Designing a nanobody against mevalonate kinase

The target is mevalonate kinase from Methanosarcinales, an enzyme of isoprenoid biosynthesis. Its sequence, possibly a single domain, is: MITTCAAPGKIYLFGEHAVVYGEHAIACAVELRTRVAVKRSNDISISSNIGTTGLDFQMHPYVSSAIQKLGSPDVSIEITSRIPVGSGLGSSAAVTVATLEAINIECGLGYDKTNIAKMAHEIEQTVQGAASPTDTFVSTFGGVVEIPSRKKLDILDCGIVIGNTNKGASPKKNRTTCKTGSPT

The binder is a 122-residue nanobody that starts as: QVQLVESGGGLVQAGGSLRLSCAASGLTGPFYLMGWFRQAPGKEREFVAAIARGGSTGYADSVKGRFTISRDNSKNTQYLQMNSLKPEDTAVYYCAAATRPILGGGDDLEYWGQGTQVTVSS

Predicted complex (target, then binder):
């Protein structure tokens, strides 16, 4: 069983215009996503574009803190990003929420959205040492699991975190879905 | 303003060693994470090694045991010791760094050097 949640990138390159015109800036950041795939495993493993570690609060601080917050279940987590390396468009709050939610679903922990948001906020404070304006902004705008799905842009749904439990059969549109078990 | 400058690349025989250095300027505090990526012709840029401010390290499987990353926080400088080099290690090596805790999603490295060529001949 694999649960995959998608974390949209930060979309607020245009401050106040983003509030009223936020839909247009969303097109850029919202279509760029970080995916968090969780499956049960024999130990804790975190893989990303900076390698594979176990719990490592320096190399993978947000993901490690999320695992720990949820009782350190033995899970294998793979983080895959469509966000260009070095672009700065990622959102720590979004990745944290996606990680918590994917573990929550995969392990059947039963936390609701309010629980997840609270835990994500606590993790942000722990990792960063202080509340992040970006985290607060994302929460106000509808949170990462609900990056404003305003119909207005059709890409409104791009802020939606999909708790896909369909192993290897993830719905694909014009997306970049992973191939099933075909390494090479 | 912030600049990363690689040095130490070159041509080396298989089985040999090289040490890459990356010096940073324009930033007053230590980077949260520093690392190396490489890109061979026709391939995507790939992770090699990284080292966090606190000393934690990560390595690509293909280089574990052969490469060692280190850093000097007082100079914002990182080093990559590359031993037992193979022709497959031939690539342009890029120094990279981030000033904030990383997300693990690939977009966290804010600063990049221009790259230095490493060529390993058989």

Numbering runs sequentially along each chain, without an antibody scheme. The site on the target spans loops around S48 to M59 and S81 to S91, helix residues P61, Y62, S92, V95 and V127, and strand residues T34 and I79. Every structure and binding outcome here is predicted, and none is measured. Each round edits the incumbent, the best design so far, and is judged against it.

Round 1 places A52->S in the binder's CDR2, and the variant is predicted to underperform the incumbent. Serine keeps alanine's contact with target Q58 and adds a hydrogen bond to it. However, the backbones of binder G55 and G106 lose their bonds to target Q58 and N49, which may outweigh the gains.

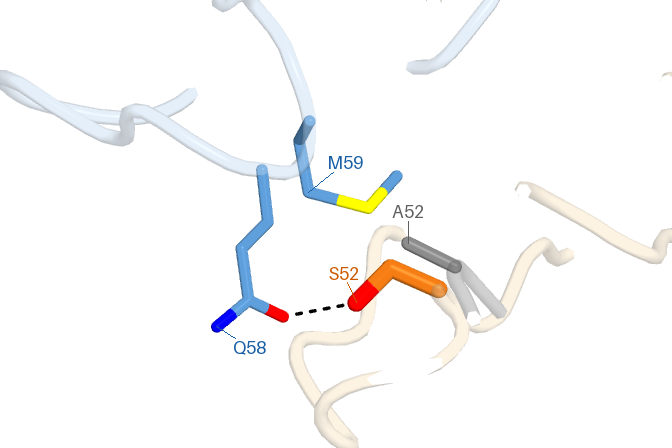
A52->S beside target Q58 and M59, with the old side chain gray, the new one orange and target residues blue. In every panel, a dashed line is a polar contact in that particular model; the text counts only contacts that most of the models share.

In round 2, the CDR2 variant G54->N is set against the incumbent, and its predicted binding is inferior. Asparagine rests against target Q58, but the backbone hydrogen bonds to Q58 from binder positions 54 to 56 disappear. The turn may need a shape that glycine adopts more easily.

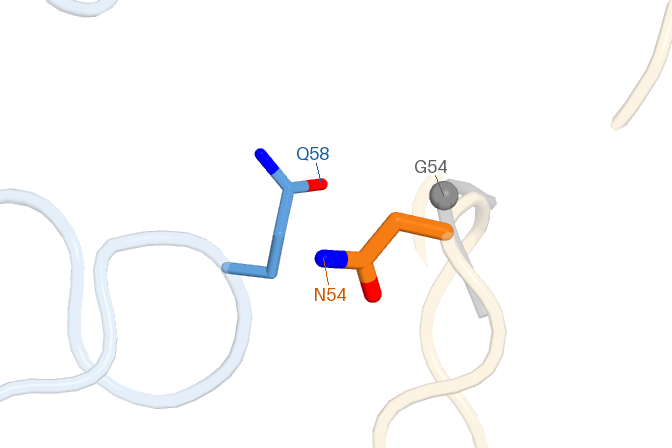
G54->N beside target Q58.

In round 3, predicted binding with I102->P in CDR3 improves. Isoleucine lies against target I50, whereas proline also reaches M59 and P61. Its compact ring plausibly fits this nonpolar patch and stiffens the loop. The backbone bond to target N49 also passes from binder G106 to G104. This variant becomes the incumbent.

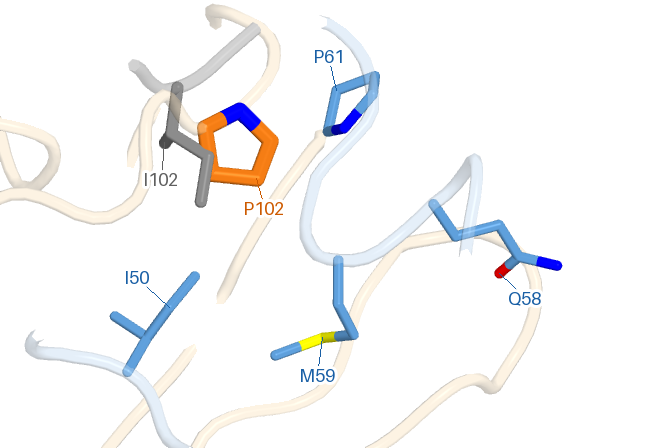
I102->P with target I50, Q58, M59 and P61.

Round 4 combines S56->Y + Y59->F + P102->T, and the binder is expected to be far looser. No reliable bound arrangement emerges. The edits remove the CDR2 serine that hydrogen-bonds to target D56 and Q58, a tyrosine grazing target G51, and the new proline. Their effects cannot be separated.

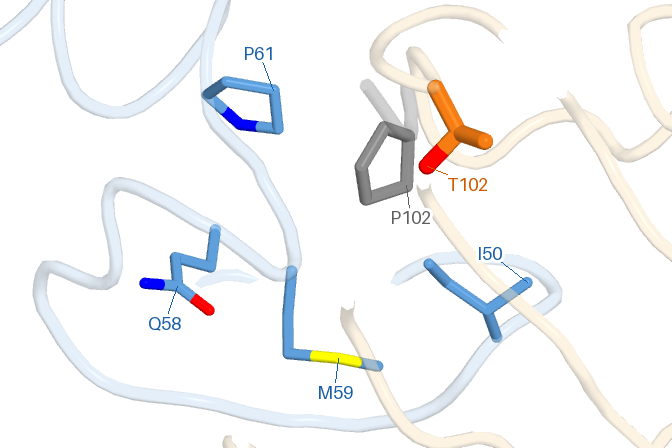
P102->T with target I50, Q58, M59 and P61.

Round 5 tries L103->T in CDR3, which strengthens modelled binding. Threonine keeps leucine's contacts with target Y62 and S92 and exchanges S91 for V95. A shorter, partly polar side chain may sit more comfortably among these mixed polar and nonpolar residues. The edit joins the incumbent.

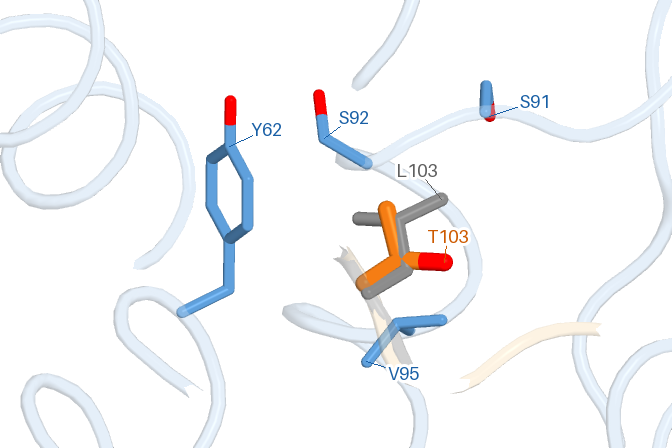
L103->T with target Y62, S91, S92 and V95.

With G104->Y in place in round 6, the binder is predicted to fall behind the incumbent. The CDR3 tyrosine touches target S48, I50, H60, I79 and V95 and hydrogen-bonds to the M59 backbone. Yet glycine's backbone bond with target N49 goes, and binder P102 leaves target M59. The added bulk seems not to repay the disturbance to the loop.

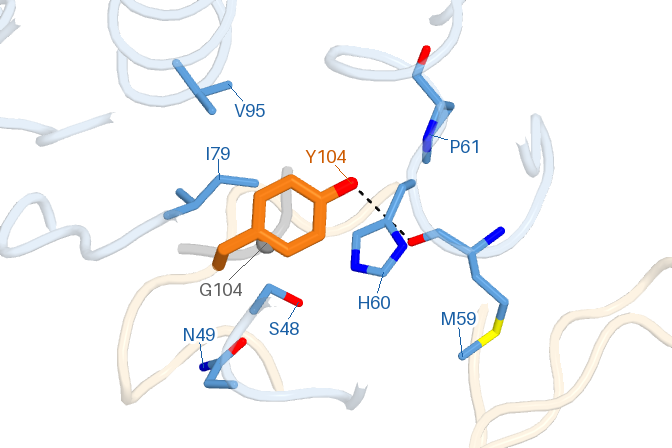
G104->Y among target S48, N49, M59, H60, I79 and V95.

Round 7 compares Y32->G + T57->A + T103->D with the incumbent, and computed binding is far inferior. The replaced tyrosine in CDR1 and threonine in CDR2 only brush the target. Aspartate at 103 bonds to the backbone of target Y62 and V63, but the binder shifts, and its P101 leaves target Y62 and V127. Burying a charge may be costly, though no edit is isolated.

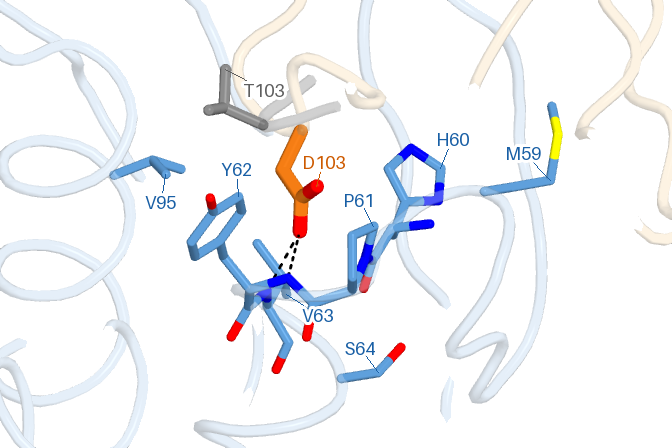
T103->D with target H60, P61, Y62, V63 and V95.

In round 8, predicted binding with Y32->L + L33->D + P102->A worsens greatly. Binder L33 and P102 both cover target I50 and M59 in the incumbent. Now the binder shifts, with aspartate only grazing target Q58, alanine skimming the patch and leucine at 32 finding no steady partner. Lost nonpolar cover is a plausible shared cause.

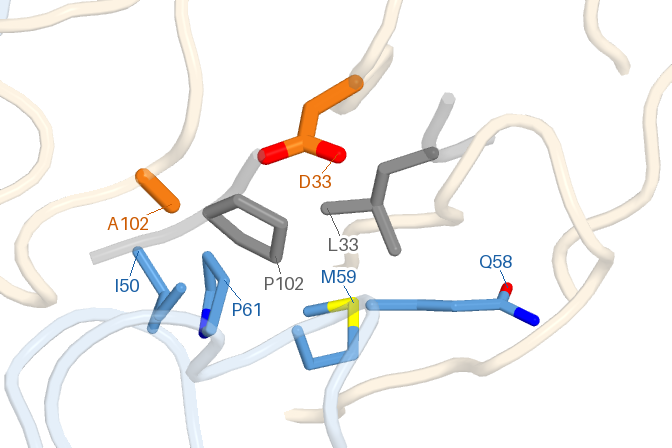
P102->A and L33->D with target I50, Q58, M59 and P61.

Round 9 makes D107->A in CDR3, and the binder is expected to be on par with the incumbent. A hydrogen bond to the target G90 backbone gives way to nonpolar contact with target P84, apparently an even trade. The incumbent keeps its aspartate.

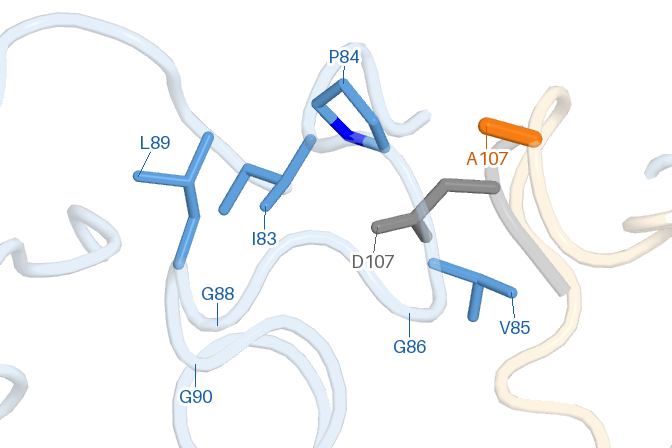
D107->A beside target I83, P84 and G90.

In round 10, the effect of A52->S + G105->L + L109->F is to strengthen predicted binding. Where glycine at 105 in CDR3 only skims target N49 and S81, leucine nestles among T34, I83, G90 and V95 and bonds backbone to backbone with I83. Binder D107 gains a bond to the target L89 backbone. S52 again hydrogen-bonds to target Q58, while F109 has no steady contact. Filling a largely nonpolar pocket is an attractive explanation, but leucine is not tested alone. All three edits are carried forward.

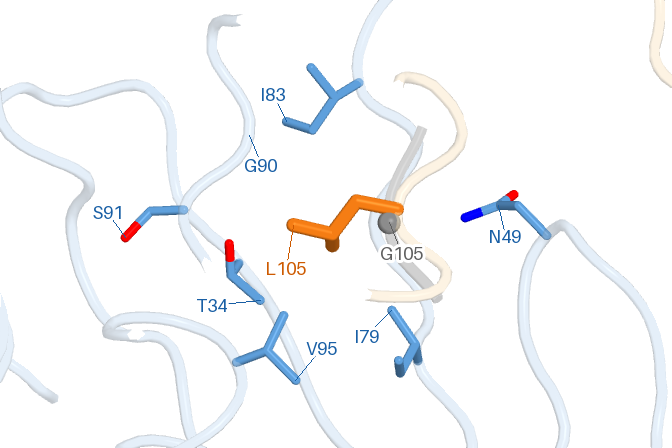
G105->L among target T34, I83, G90 and V95.

With Y32->Q + P102->F + T103->Y in round 11, the binder is predicted to underperform the incumbent by a wide margin. Glutamine makes no lasting contact. Phenylalanine gives up target M59 and P61 for H60, and tyrosine spreads to target G90, S91 and V95. Binder G104 and L105 lose their backbone bonds to target N49 and I83, suggesting that the adjacent rings crowd CDR3.

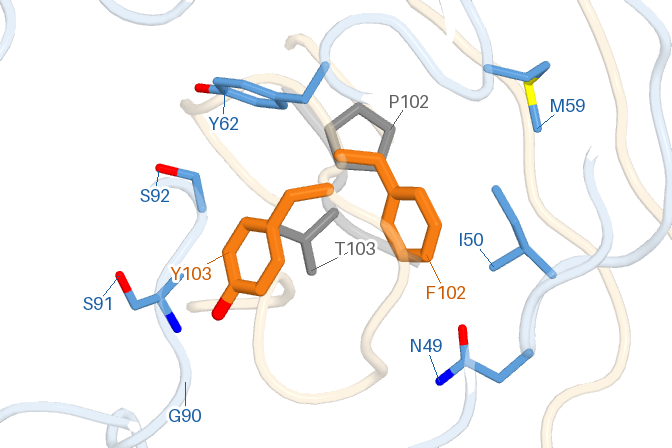
T103->Y and P102->F with target I50, M59, Y62, G90, S91 and S92.

Round 12 sets L105->F against the incumbent, and its modelled binding is inferior. The ring still meets target T34, I83 and V95 and adds I79 and S91. However, the backbone bond with I83 is gone, and binder G104 loses a bond to target N49. The pocket seems to accept leucine with less disturbance to the main chain.

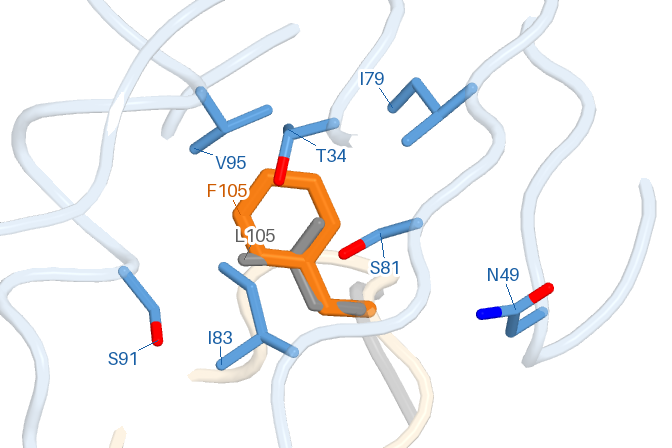
L105->F among target T34, I79, I83, S91 and V95.

In round 13, computed binding with A50->L in CDR2 worsens sharply. Alanine just brushes target M59, while leucine presses against both I50 and M59. Binder L33 loses M59, and CDR3 loses backbone bonds to target N49 and I83. The larger side chain probably displaces its neighbors.

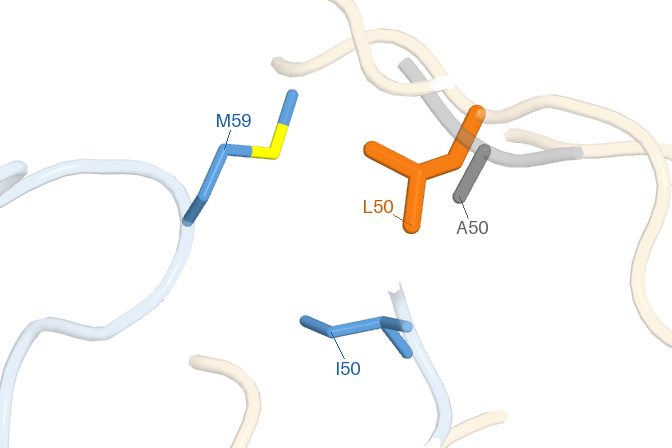
A50->L beside target I50 and M59.

Round 14 tries A50->P, and the binder is expected to be looser than the incumbent. Proline also contacts target I50 and M59, with no losses elsewhere, so the contacts do not explain the decline. Both replacements suggest that this position does better with a small residue, and proline may also strain the backbone.

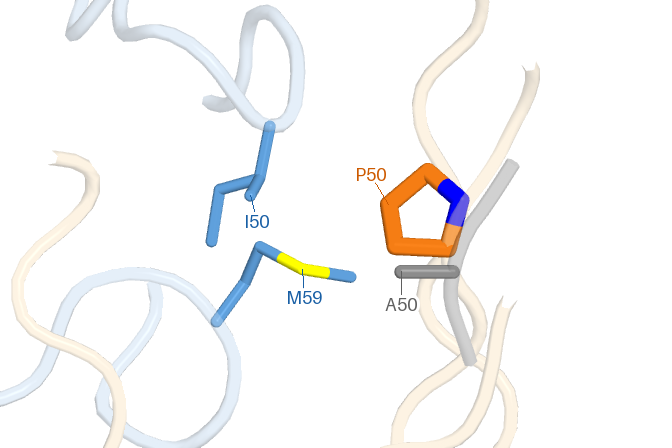
A50->P beside target I50 and M59.

Round 15 makes Y59->S in CDR2, which leaves predicted binding about as it is. Both side chains only skirt target I50 and G51, so the ring seems to contribute little. The incumbent stands.

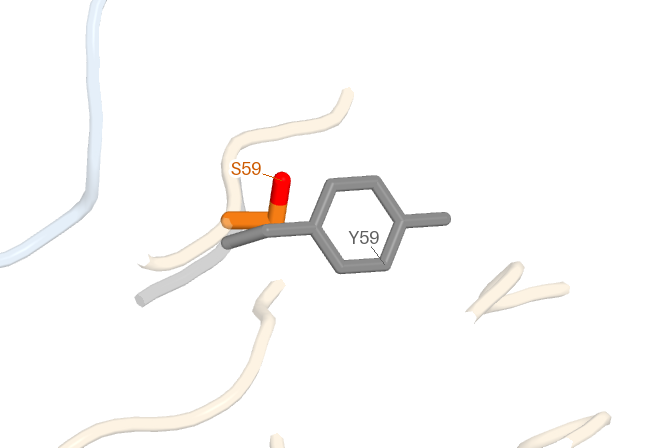
Y59->S, with no target residue close enough to be drawn.

With D107->A applied to the present incumbent in round 16, the binder is predicted to do worse. Aspartate here lies against target I83 and bonds to the backbone of both L89 and G90, as suits a carboxylate beside a glycine-rich loop. Alanine merely skims that loop, and binder L105 loses its hold on target I83. The edit that is neutral in round 9 is probably costly now because aspartate helps support the leucine.

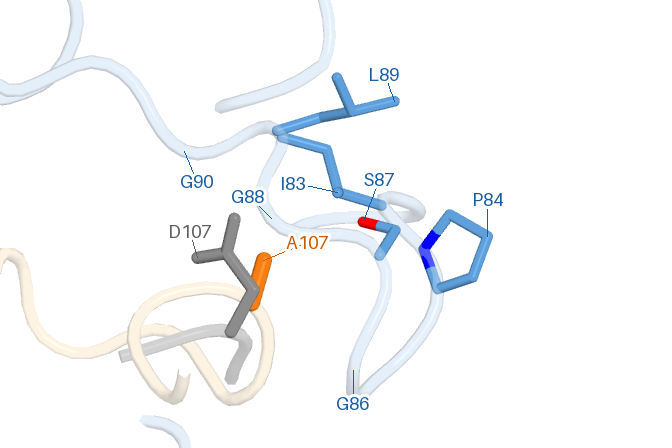
D107->A beside target I83, P84, G88, L89 and G90.

Round 17 compares the CDR2 variant G55->A with the incumbent, and their predicted binding is essentially indistinguishable. Either residue makes only glancing contact with target Q58, and there seems to be room for a methyl group. The edit is not kept.

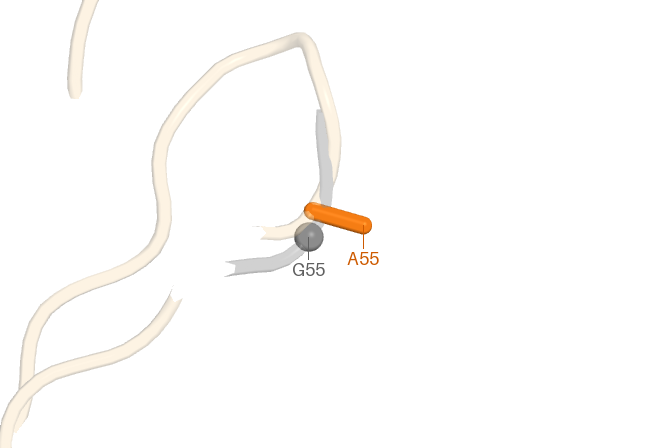
G55->A, with no target residue close enough to be drawn.

The best design overall comes from round 10 and carries A52->S + I102->P + L103->T + G105->L + L109->F. It has a confidently modelled interface and is predicted to bind far better than the starting design. Its sequence is: QVQLVESGGGLVQAGGSLRLSCAASGLTGPFYLMGWFRQAPGKEREFVAAISRGGSTGYADSVKGRFTISRDNSKNTQYLQMNSLKPEDTAVYYCAAATRPPTGLGDDFEYWGQGTQVTVSS

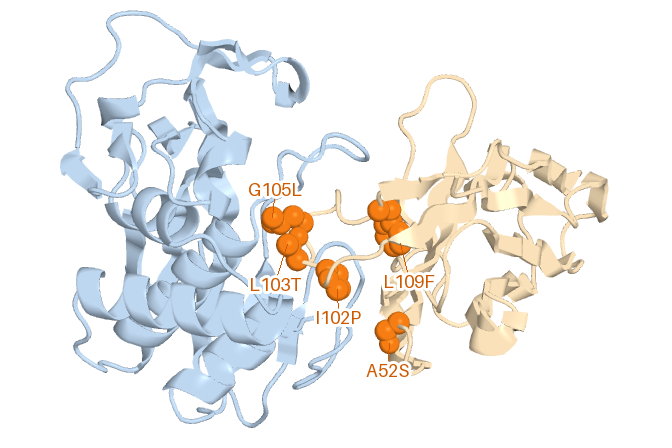
The final complex, with the target pale blue, the binder pale orange and side chains that differ from the start as orange spheres.

Against this target, the predictions favor a closely fitted CDR3. They prefer proline at binder position 102 over target I50, M59 and P61, threonine at 103 beside target Y62 and S92, and glycine at 104 for backbone bonding to target N49. Leucine suits 105 better than phenylalanine in the pocket by target I83 and V95, and with it in place, aspartate is favored at 107 against the target L89 and G90 backbone. Binder P101, L33, F47 and W112 add nonpolar contacts, while S52, G54 and S56 hydrogen-bond to target Q58 or D56, although serine at 52 shows no benefit alone.

Binder positions 55 and 59 tolerate the changes tried. The predictions disfavor enlarging binder A50 or G54, placing aromatic rings at 104 or 105, and, less certainly, introducing rings at 102 and 103 together or charges at 33 or 103. Extra side-chain contact repeatedly fails to help when it costs the backbone hydrogen bonds that hold the loops to the target.